Substitutions in an antibody Fv designed against a Streptomyces REase

The target is the REase associating with pPIWI RE domain-containing protein from Streptomyces, possibly a single domain of it.

Target sequence: MAVRRQLDLHITKNGTTWRVDVKTWADPQGIAEQMRADPEGCSGLTVVIPEHLRGYTAVLNRVLGPFGARVITDLDLIAEVRAA

Starting Fv, numbered sequentially along each chain: VH: DVQLQESGPSLVKPSQTLSLTCSVTGDSVSRHFWSWIRKFPGNRLEYMGYVKHDGSADYNPSLKSRISITRDTSKNQYYLDLNSVTTEDTATYYCANINLAYWGQGTLVTVSA VL: DIVLTQSPATLSVTPGNSVSLSCRASQSLYSFLHWYQQKSHESPRLLIKYASKSVSGIPSRFSGSGSGTDFTLSINSVETEDFGMYFCQQSLDKPYTFGGGTKLEIK

Predicted complex (target, then binder):
Amino acid sequence: MAVRRQLDLHITKNGTTWRVDVKTWADPQGIAEQMRADPEGCSGLTVVIPEHLRGYTAVLNRVLGPFGARVITDLDLIAEVRAA
Amino acid sequence: DVQLQESGPSLVKPSQTLSLTCSVTGDSVSRHFWSWIRKFPGNRLEYMGYVKHDGSADYNPSLKSRISITRDTSKNQYYLDLNSVTTEDTATYYCANINLAYWGQGTLVTVSA
Amino acid sequence: DIVLTQSPATLSVTPGNSVSLSCRASQSLYSFLHWYQQKSHESPRLLIKYASKSVSGIPSRFSGSGSGTDFTLSINSVETEDFGMYFCQQSLDKPYTFGGGTKLEIK
């Protein structure tokens, strides 16, 4: 079995915790299929994609939101952590 | 290897609650999202809702006041309760995983006085 | 709700010929559209996922195309086992919805 282990990053600042899965590419079909195959793993997950792929965040949030995940860019993540 | 099987009454009287069970084998109810779908006479399919891995549920708004989808992780089952049924709720009811790749056999429920 | 309109409602075909079934969406689905077959007395079977992606165990004569609002299921060289109902289903927005179906029948 080829198991791609989810490489979760955990960031904690001032009582706020981000559980982060960093993607270096955006493939909405592939991301959606992977996440829907493991809904437990999606709950509370922040999926981070590169800023130049920001155009995919809207569709990925529509599809993954019901599973408890959200999609932001790396610049969005930096802004959230700075604001915490 | 995932298998789903519906069980419950085939006949329900108007105004009563329709209650169905889906038994899941080959996967854990607690790890995934699990759905109920129904097919009316005339071949119209309706996605009714699903129960999430954490036990919460999302419902089709057209049914929200009448529907409840729950689970029992110790029995590896999940359930449909549809309140205040009318003859318009006569349909074949299916359980399925969230991706609709695995379906039960379906069970015909007739609502009749 | 996202409405999926399938056409034609009924399609009569002689085995060996090829057919195309249409599904049109009331708003863009991108590629979050899936195709199902349901034969008499059986449960629905997933044929094509994400508009055009193949499904393990499904004969290669089934293929899908399209994106946005206009989607097509193609069956090359229809076989007698292919007769039945075909449905499209969208997974973009809740509530998830199905098309009204196309009945494929022997001519």

All structures and all statements about binding here come from computation, and none has been measured.

The first variant changes VL leucine 92 to tryptophan in CDR-L3, where the leucine packs against target Arg62. Predicted binding is far weaker than for the starting design, which remains the baseline. No reliable pose emerges, perhaps because the broad indole ring does not fit beside the arginine.

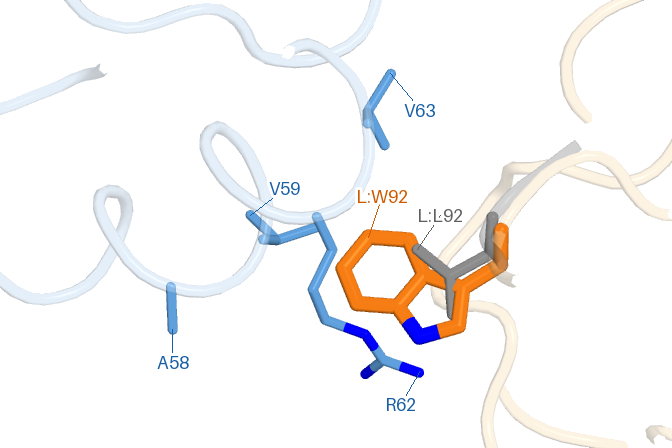
VL leucine 92 to tryptophan on the baseline pose near target Val59, Arg62 and Val63, with the old side chain gray, the new one orange and target residues blue. Each close-up shows one of several predicted models, with close polar atoms joined by dashes; only those that persist from model to model count as bonds in the text.

Next door, VL aspartate 93 to tyrosine replaces a residue that forms a salt bridge with target Arg62. Predicted affinity falls sharply, and the Fv cannot be placed with confidence. A neutral ring cannot balance the arginine's charge, which probably accounts for the loss.

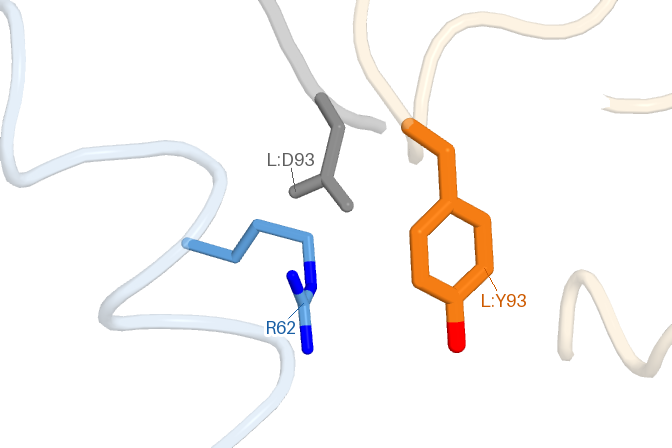
VL aspartate 93 to tyrosine, with target Arg62.

In CDR-H1, VH histidine 32 to asparagine alters a residue lying against target Pro39. Predicted binding is stronger, and this variant becomes the baseline. Asn32 keeps the proline contact, while VH Asn99 gains a hydrogen bond to the backbone of target Arg36. The smaller side chain may let the neighbouring CDR-H3 settle closer.

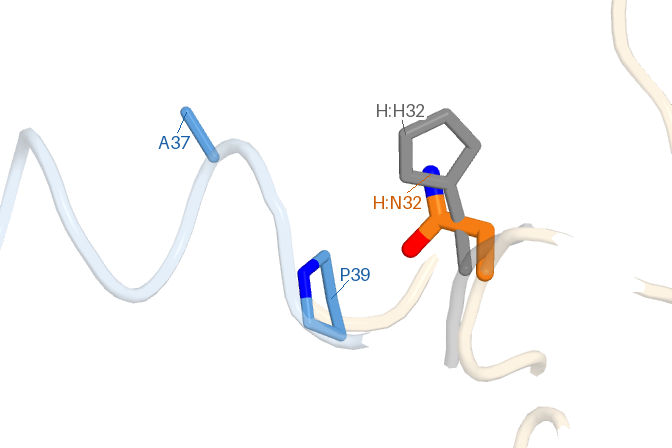
VH histidine 32 to asparagine, with target Ala37 and Pro39.

VL tyrosine 96 to serine shortens a CDR-L3 residue that only grazes target Arg36, Pro66 and Phe67. The substitution is expected to hurt badly, and no dependable pose is found. Such light contacts do not explain the loss, but the ring may support the loops where VH and VL meet.

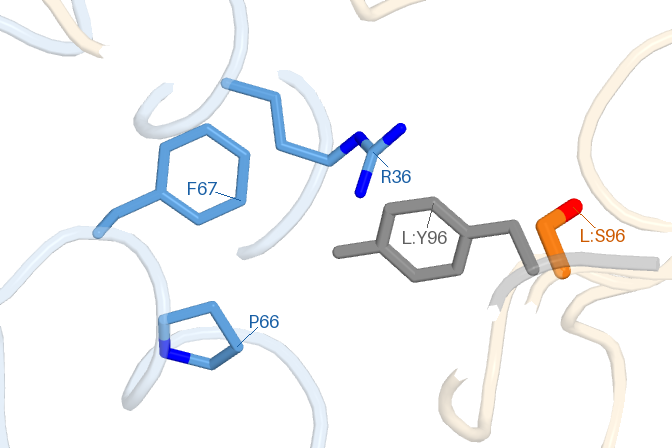
VL tyrosine 96 to serine, with target Arg36, Pro66 and Phe67.

The next variant combines VL serine 31 to alanine and VL serine 91 to alanine. Ser31 brushes target Gln29, while Ser91 hydrogen-bonds to target Arg36 through both backbone and side chain. Predicted affinity falls. Ala31 packs on Gln29, Ala91 keeps only the backbone bond, and VL Lys53 shifts its salt bridge from target Glu33 to Asp27. Loss of the Ser91 hydroxyl is a plausible cause, although neither substitution is tried alone.

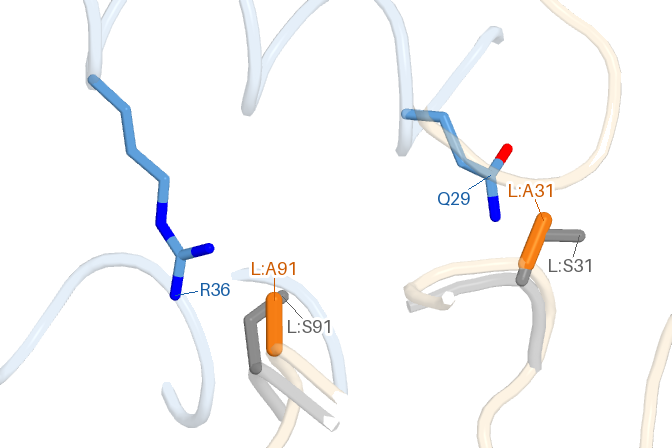
VL serine 31 to alanine and serine 91 to alanine, with target Gln29 and Arg36.

VH phenylalanine 33 to methionine replaces a CDR-H1 ring resting on target Pro39 and Phe67. Predicted binding is essentially unchanged, so the baseline keeps phenylalanine. Met33 holds only Phe67, but VH His53 now packs on Pro39 and hydrogen-bonds to its backbone. VH Arg31 also reaches target Glu40, while VL Tyr50 leaves target Gln29. The gains and losses appear to cancel.

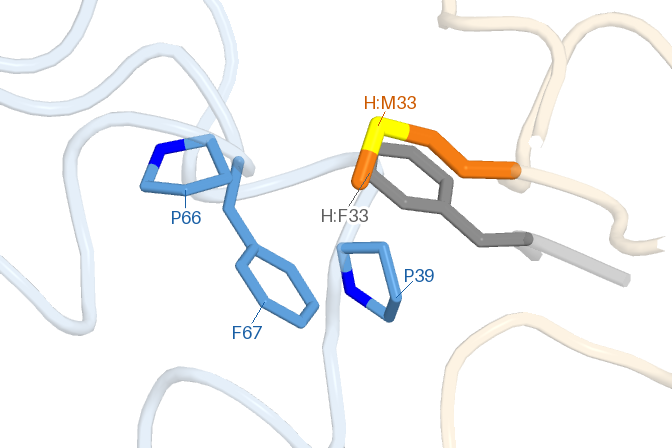
VH phenylalanine 33 to methionine, with target Pro39, Pro66 and Phe67.

VL aspartate 93 to valine returns to the salt-bridge partner of target Arg62. Predicted binding is much weaker, with no convincing pose. Since a small branched residue fares as poorly as a large aromatic one, the missing carboxylate is a likelier explanation than size.

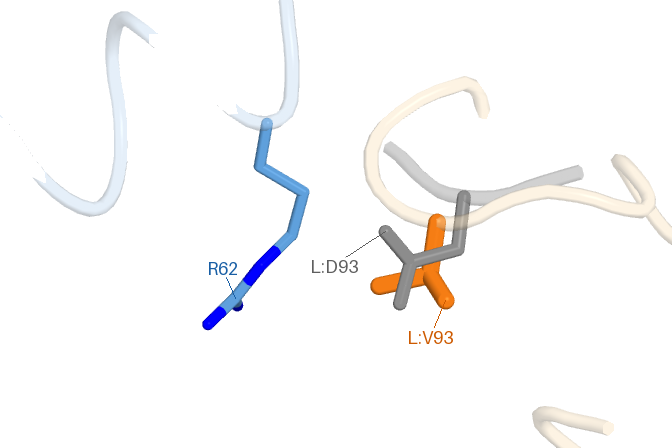
VL aspartate 93 to valine, with target Arg62.

In CDR-H2, VH tyrosine 50 to valine replaces a ring in marginal contact with target Pro66. This is expected to hurt, and the baseline stands. Val50 makes no consistent contact with the target, apparently being too short. A new hydrogen bond from VH Lys52 to the Pro66 backbone does not seem to compensate.

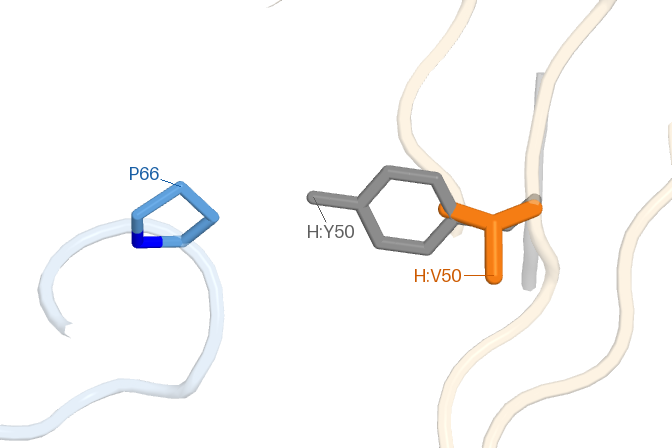
VH tyrosine 50 to valine, with target Pro66.

VH asparagine 99 to arginine, together with VL serine 91 to tryptophan, changes residues that hydrogen-bond to target Arg36. Predicted affinity drops steeply. Arg99 forms a salt bridge with target Glu33 and packs on Arg36 and Ala37, while Trp91 lies against target Ala32, Arg36 and Val63. However, the original hydrogen bonds vanish, as does the bridge from VL Lys53 to Glu33. Added bulk seems a poor exchange for these polar contacts, though the effects of the two substitutions cannot be separated.

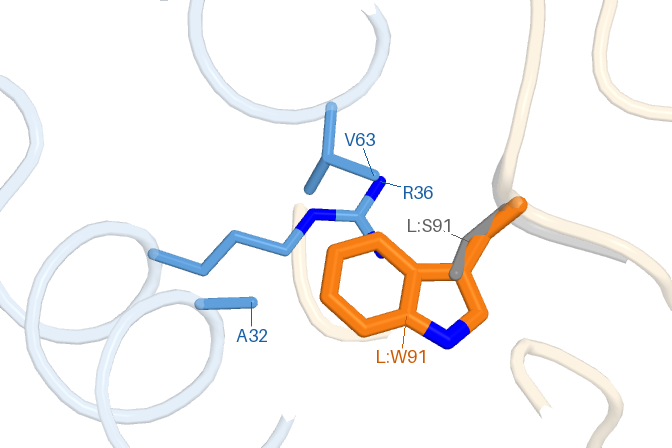
VL serine 91 to tryptophan, with target Ala32, Arg36 and Val63.

VL leucine 92 to tyrosine revisits the CDR-L3 residue packed against target Arg62. Predicted affinity rises, and the substitution joins VH Asn32 in the baseline. Tyr92 covers both Arg62 and Val63, and VL Asp93 adds packing on Arg62, although VL Gln27 loses its hydrogen bond to that arginine. A single ring probably extends the contact along the target helix while fitting where tryptophan's fused rings may not.

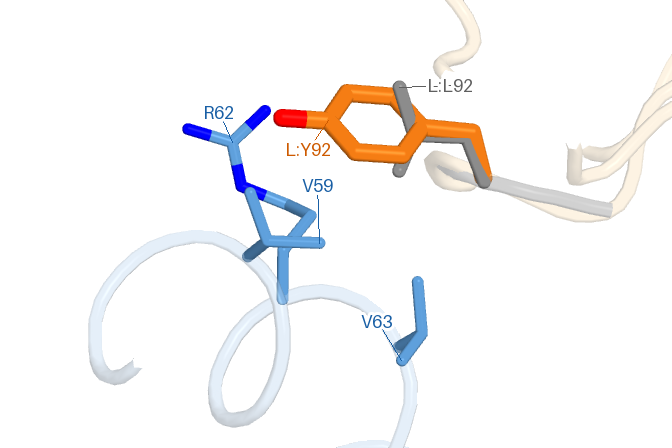
VL leucine 92 to tyrosine, with target Val59, Arg62 and Val63.

In CDR-L1, VL phenylalanine 32 to isoleucine replaces a ring seated on target Ala32, Arg36 and Val63. Predicted binding is far weaker, and the pose becomes uncertain. Isoleucine is also hydrophobic, but its shorter, branched shape probably cannot span this patch as a flat ring does.

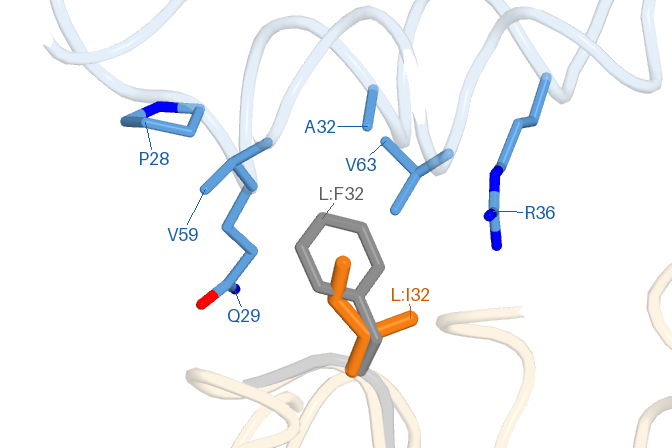
VL phenylalanine 32 to isoleucine on the baseline pose, near target Ala32, Arg36 and Val63.

VL serine 31 to aspartate is then paired with VL tyrosine 92 to tryptophan. The serine lightly touches target Gln29, and the tyrosine covers target Arg62 and Val63. The pair is expected to hurt severely and yields no trustworthy pose. Trp92 alone had a similar effect in the starting design and may suffice here, leaving the role of Asp31 unknown.

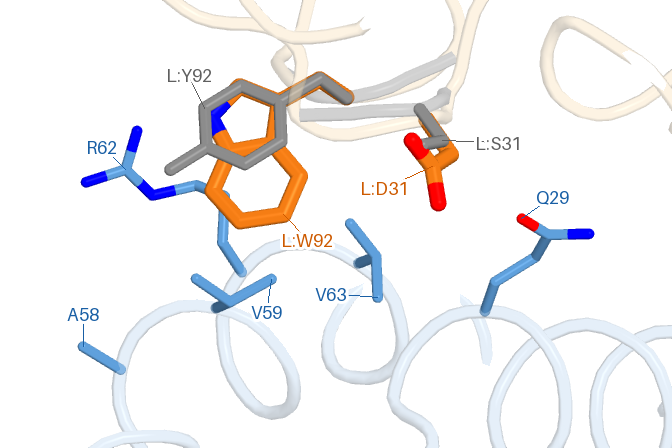
VL serine 31 to aspartate and tyrosine 92 to tryptophan on the baseline pose, near target Gln29, Arg62 and Val63.

VL phenylalanine 32 to tyrosine adds a hydroxyl to the ring that contacts target Ala32, Arg36 and Val63. Predicted affinity falls a long way. The Fv adopts a different pose, with Tyr32 against target Arg82. The original site may have neither room nor a hydrogen-bonding partner for the hydroxyl.

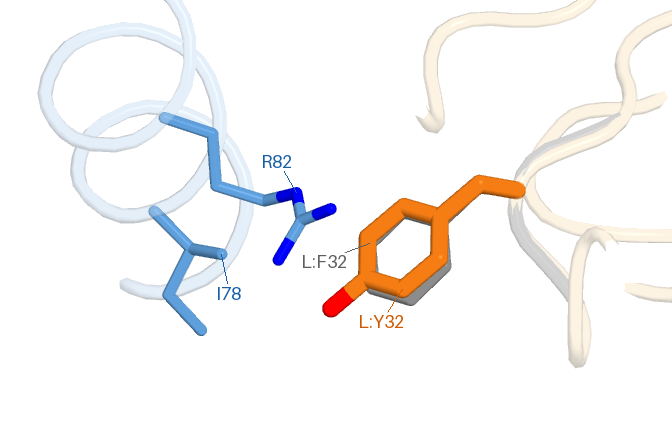
VL phenylalanine 32 to tyrosine, with the baseline Fv laid onto the variant's pose near target Ile78 and Arg82.

Another variant joins VH phenylalanine 33 to methionine with VH histidine 53 to methionine. Phe33 touches target Pro39 and Phe67, and His53, in CDR-H2, touches target Glu40. Predicted binding is stronger, and both substitutions enter the baseline. Met33 retains Phe67 while Met53 spreads across target Pro39, Glu40 and Ser43, although VL Lys49 loses its salt bridge with target Glu33. Because Met33 alone made little difference earlier, the gain probably comes from the long, flexible Met53, either by itself or by covering the proline that Met33 leaves.

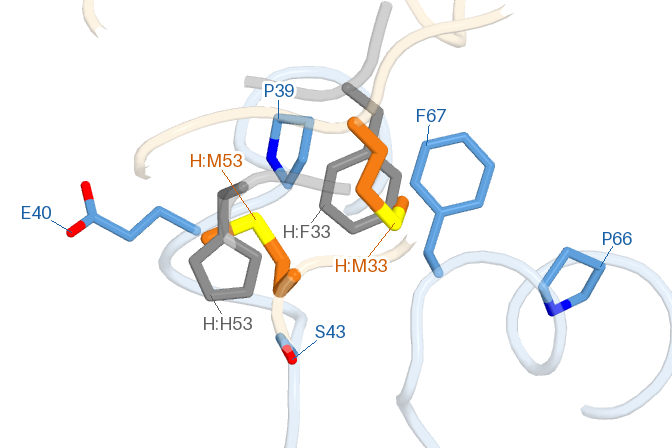
VH phenylalanine 33 to methionine and histidine 53 to methionine, with target Pro39, Glu40, Ser43 and Phe67.

VH arginine 31 to lysine is combined with VL phenylalanine 32 to isoleucine. The arginine packs against target Glu40, and the phenylalanine against target Ala32, Arg36 and Val63. Predicted binding weakens greatly, and no pose is well supported. The earlier result with Ile32 could account for this, so little is learned about Lys31.

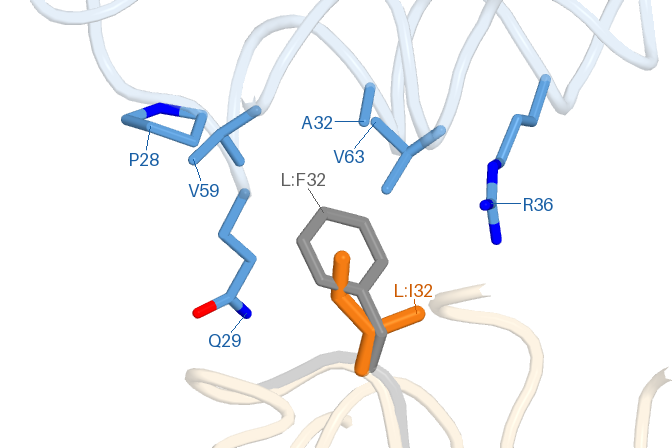
VL phenylalanine 32 to isoleucine, from the paired variant, laid onto the baseline pose near target Ala32, Arg36 and Val63.

VL phenylalanine 32 to isoleucine is then made alone on the current baseline, again removing the ring from target Ala32, Arg36 and Val63. Predicted affinity falls heavily, with no reliable placement. Ile32 is thus enough to cause such a loss without Lys31, and the VH methionines apparently cannot make up for the missing ring.

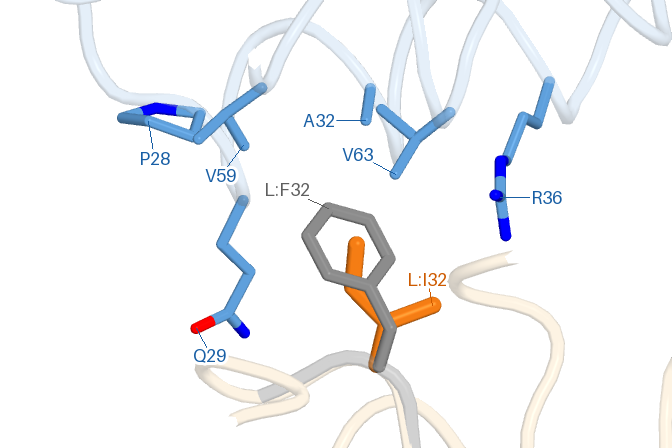
VL phenylalanine 32 to isoleucine alone on the baseline pose, near target Ala32, Arg36 and Val63.

VH arginine 31 to tyrosine accompanies VL tyrosine 50 to glutamine in CDR-L2. The original residues pack against target Glu40 and Glu33, respectively. Together the substitutions are expected to hurt greatly, and no credible pose results. Removing a positive charge near Glu40 or a ring from Glu33 could each be responsible.

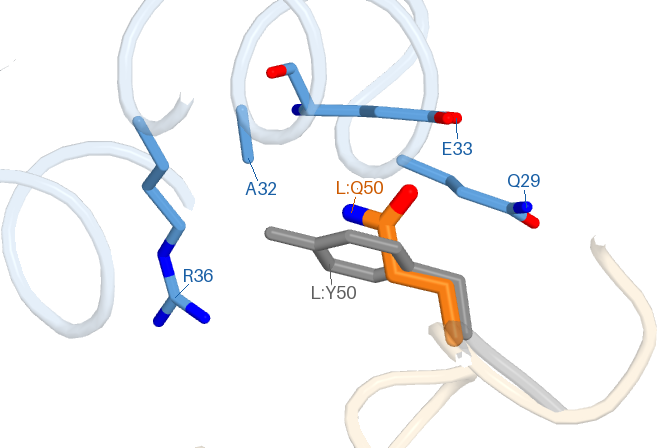
VL tyrosine 50 to glutamine on the baseline pose, near target Gln29, Ala32, Glu33 and Arg36.

The best design overall carries VH Asn32, Met33 and Met53 with VL Tyr92. Its predicted binding is far stronger than that of the starting Fv, although confidence in the modelled interface is only moderate.

Final Fv: VH: DVQLQESGPSLVKPSQTLSLTCSVTGDSVSRNMWSWIRKFPGNRLEYMGYVKMDGSADYNPSLKSRISITRDTSKNQYYLDLNSVTTEDTATYYCANINLAYWGQGTLVTVSA VL: DIVLTQSPATLSVTPGNSVSLSCRASQSLYSFLHWYQQKSHESPRLLIKYASKSVSGIPSRFSGSGSGTDFTLSINSVETEDFGMYFCQQSYDKPYTFGGGTKLEIK

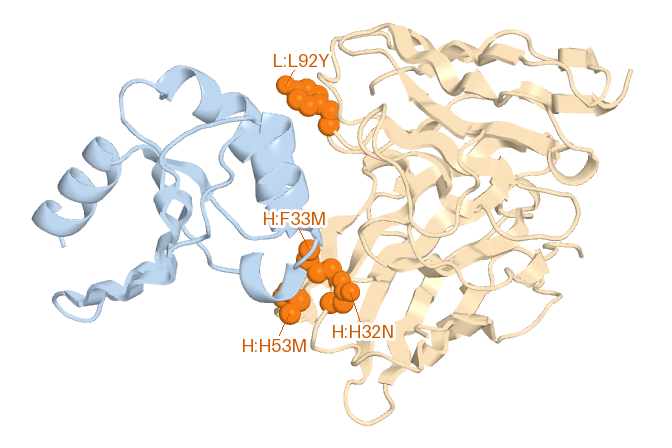
The final complex, with the target pale blue, the Fv pale orange and side chains that differ from the start as orange spheres.

On this largely helical site, the predictions favor phenylalanine at VL 32 over target Ala32, Arg36 and Val63, with tyrosine at VL 92 and aspartate at VL 93 engaging target Arg62. They also favor keeping the small polar VL Ser91 and VH Asn99, which hydrogen-bond to Arg36, though these were changed only in paired variants. Around target Pro39, Glu40, Ser43 and Phe67, they favor compact asparagine at VH 32 and flexible methionine at VH 53, with methionine tolerated at VH 33.

The predictions also favor retaining the tyrosines at VH 50 and VL 96, even where their contacts look light. They weigh against isoleucine or tyrosine at VL 32, tryptophan at VL 92, loss of the negative charge at VL 93, and replacing the hydrogen bonds around target Arg36 with bulky side chains.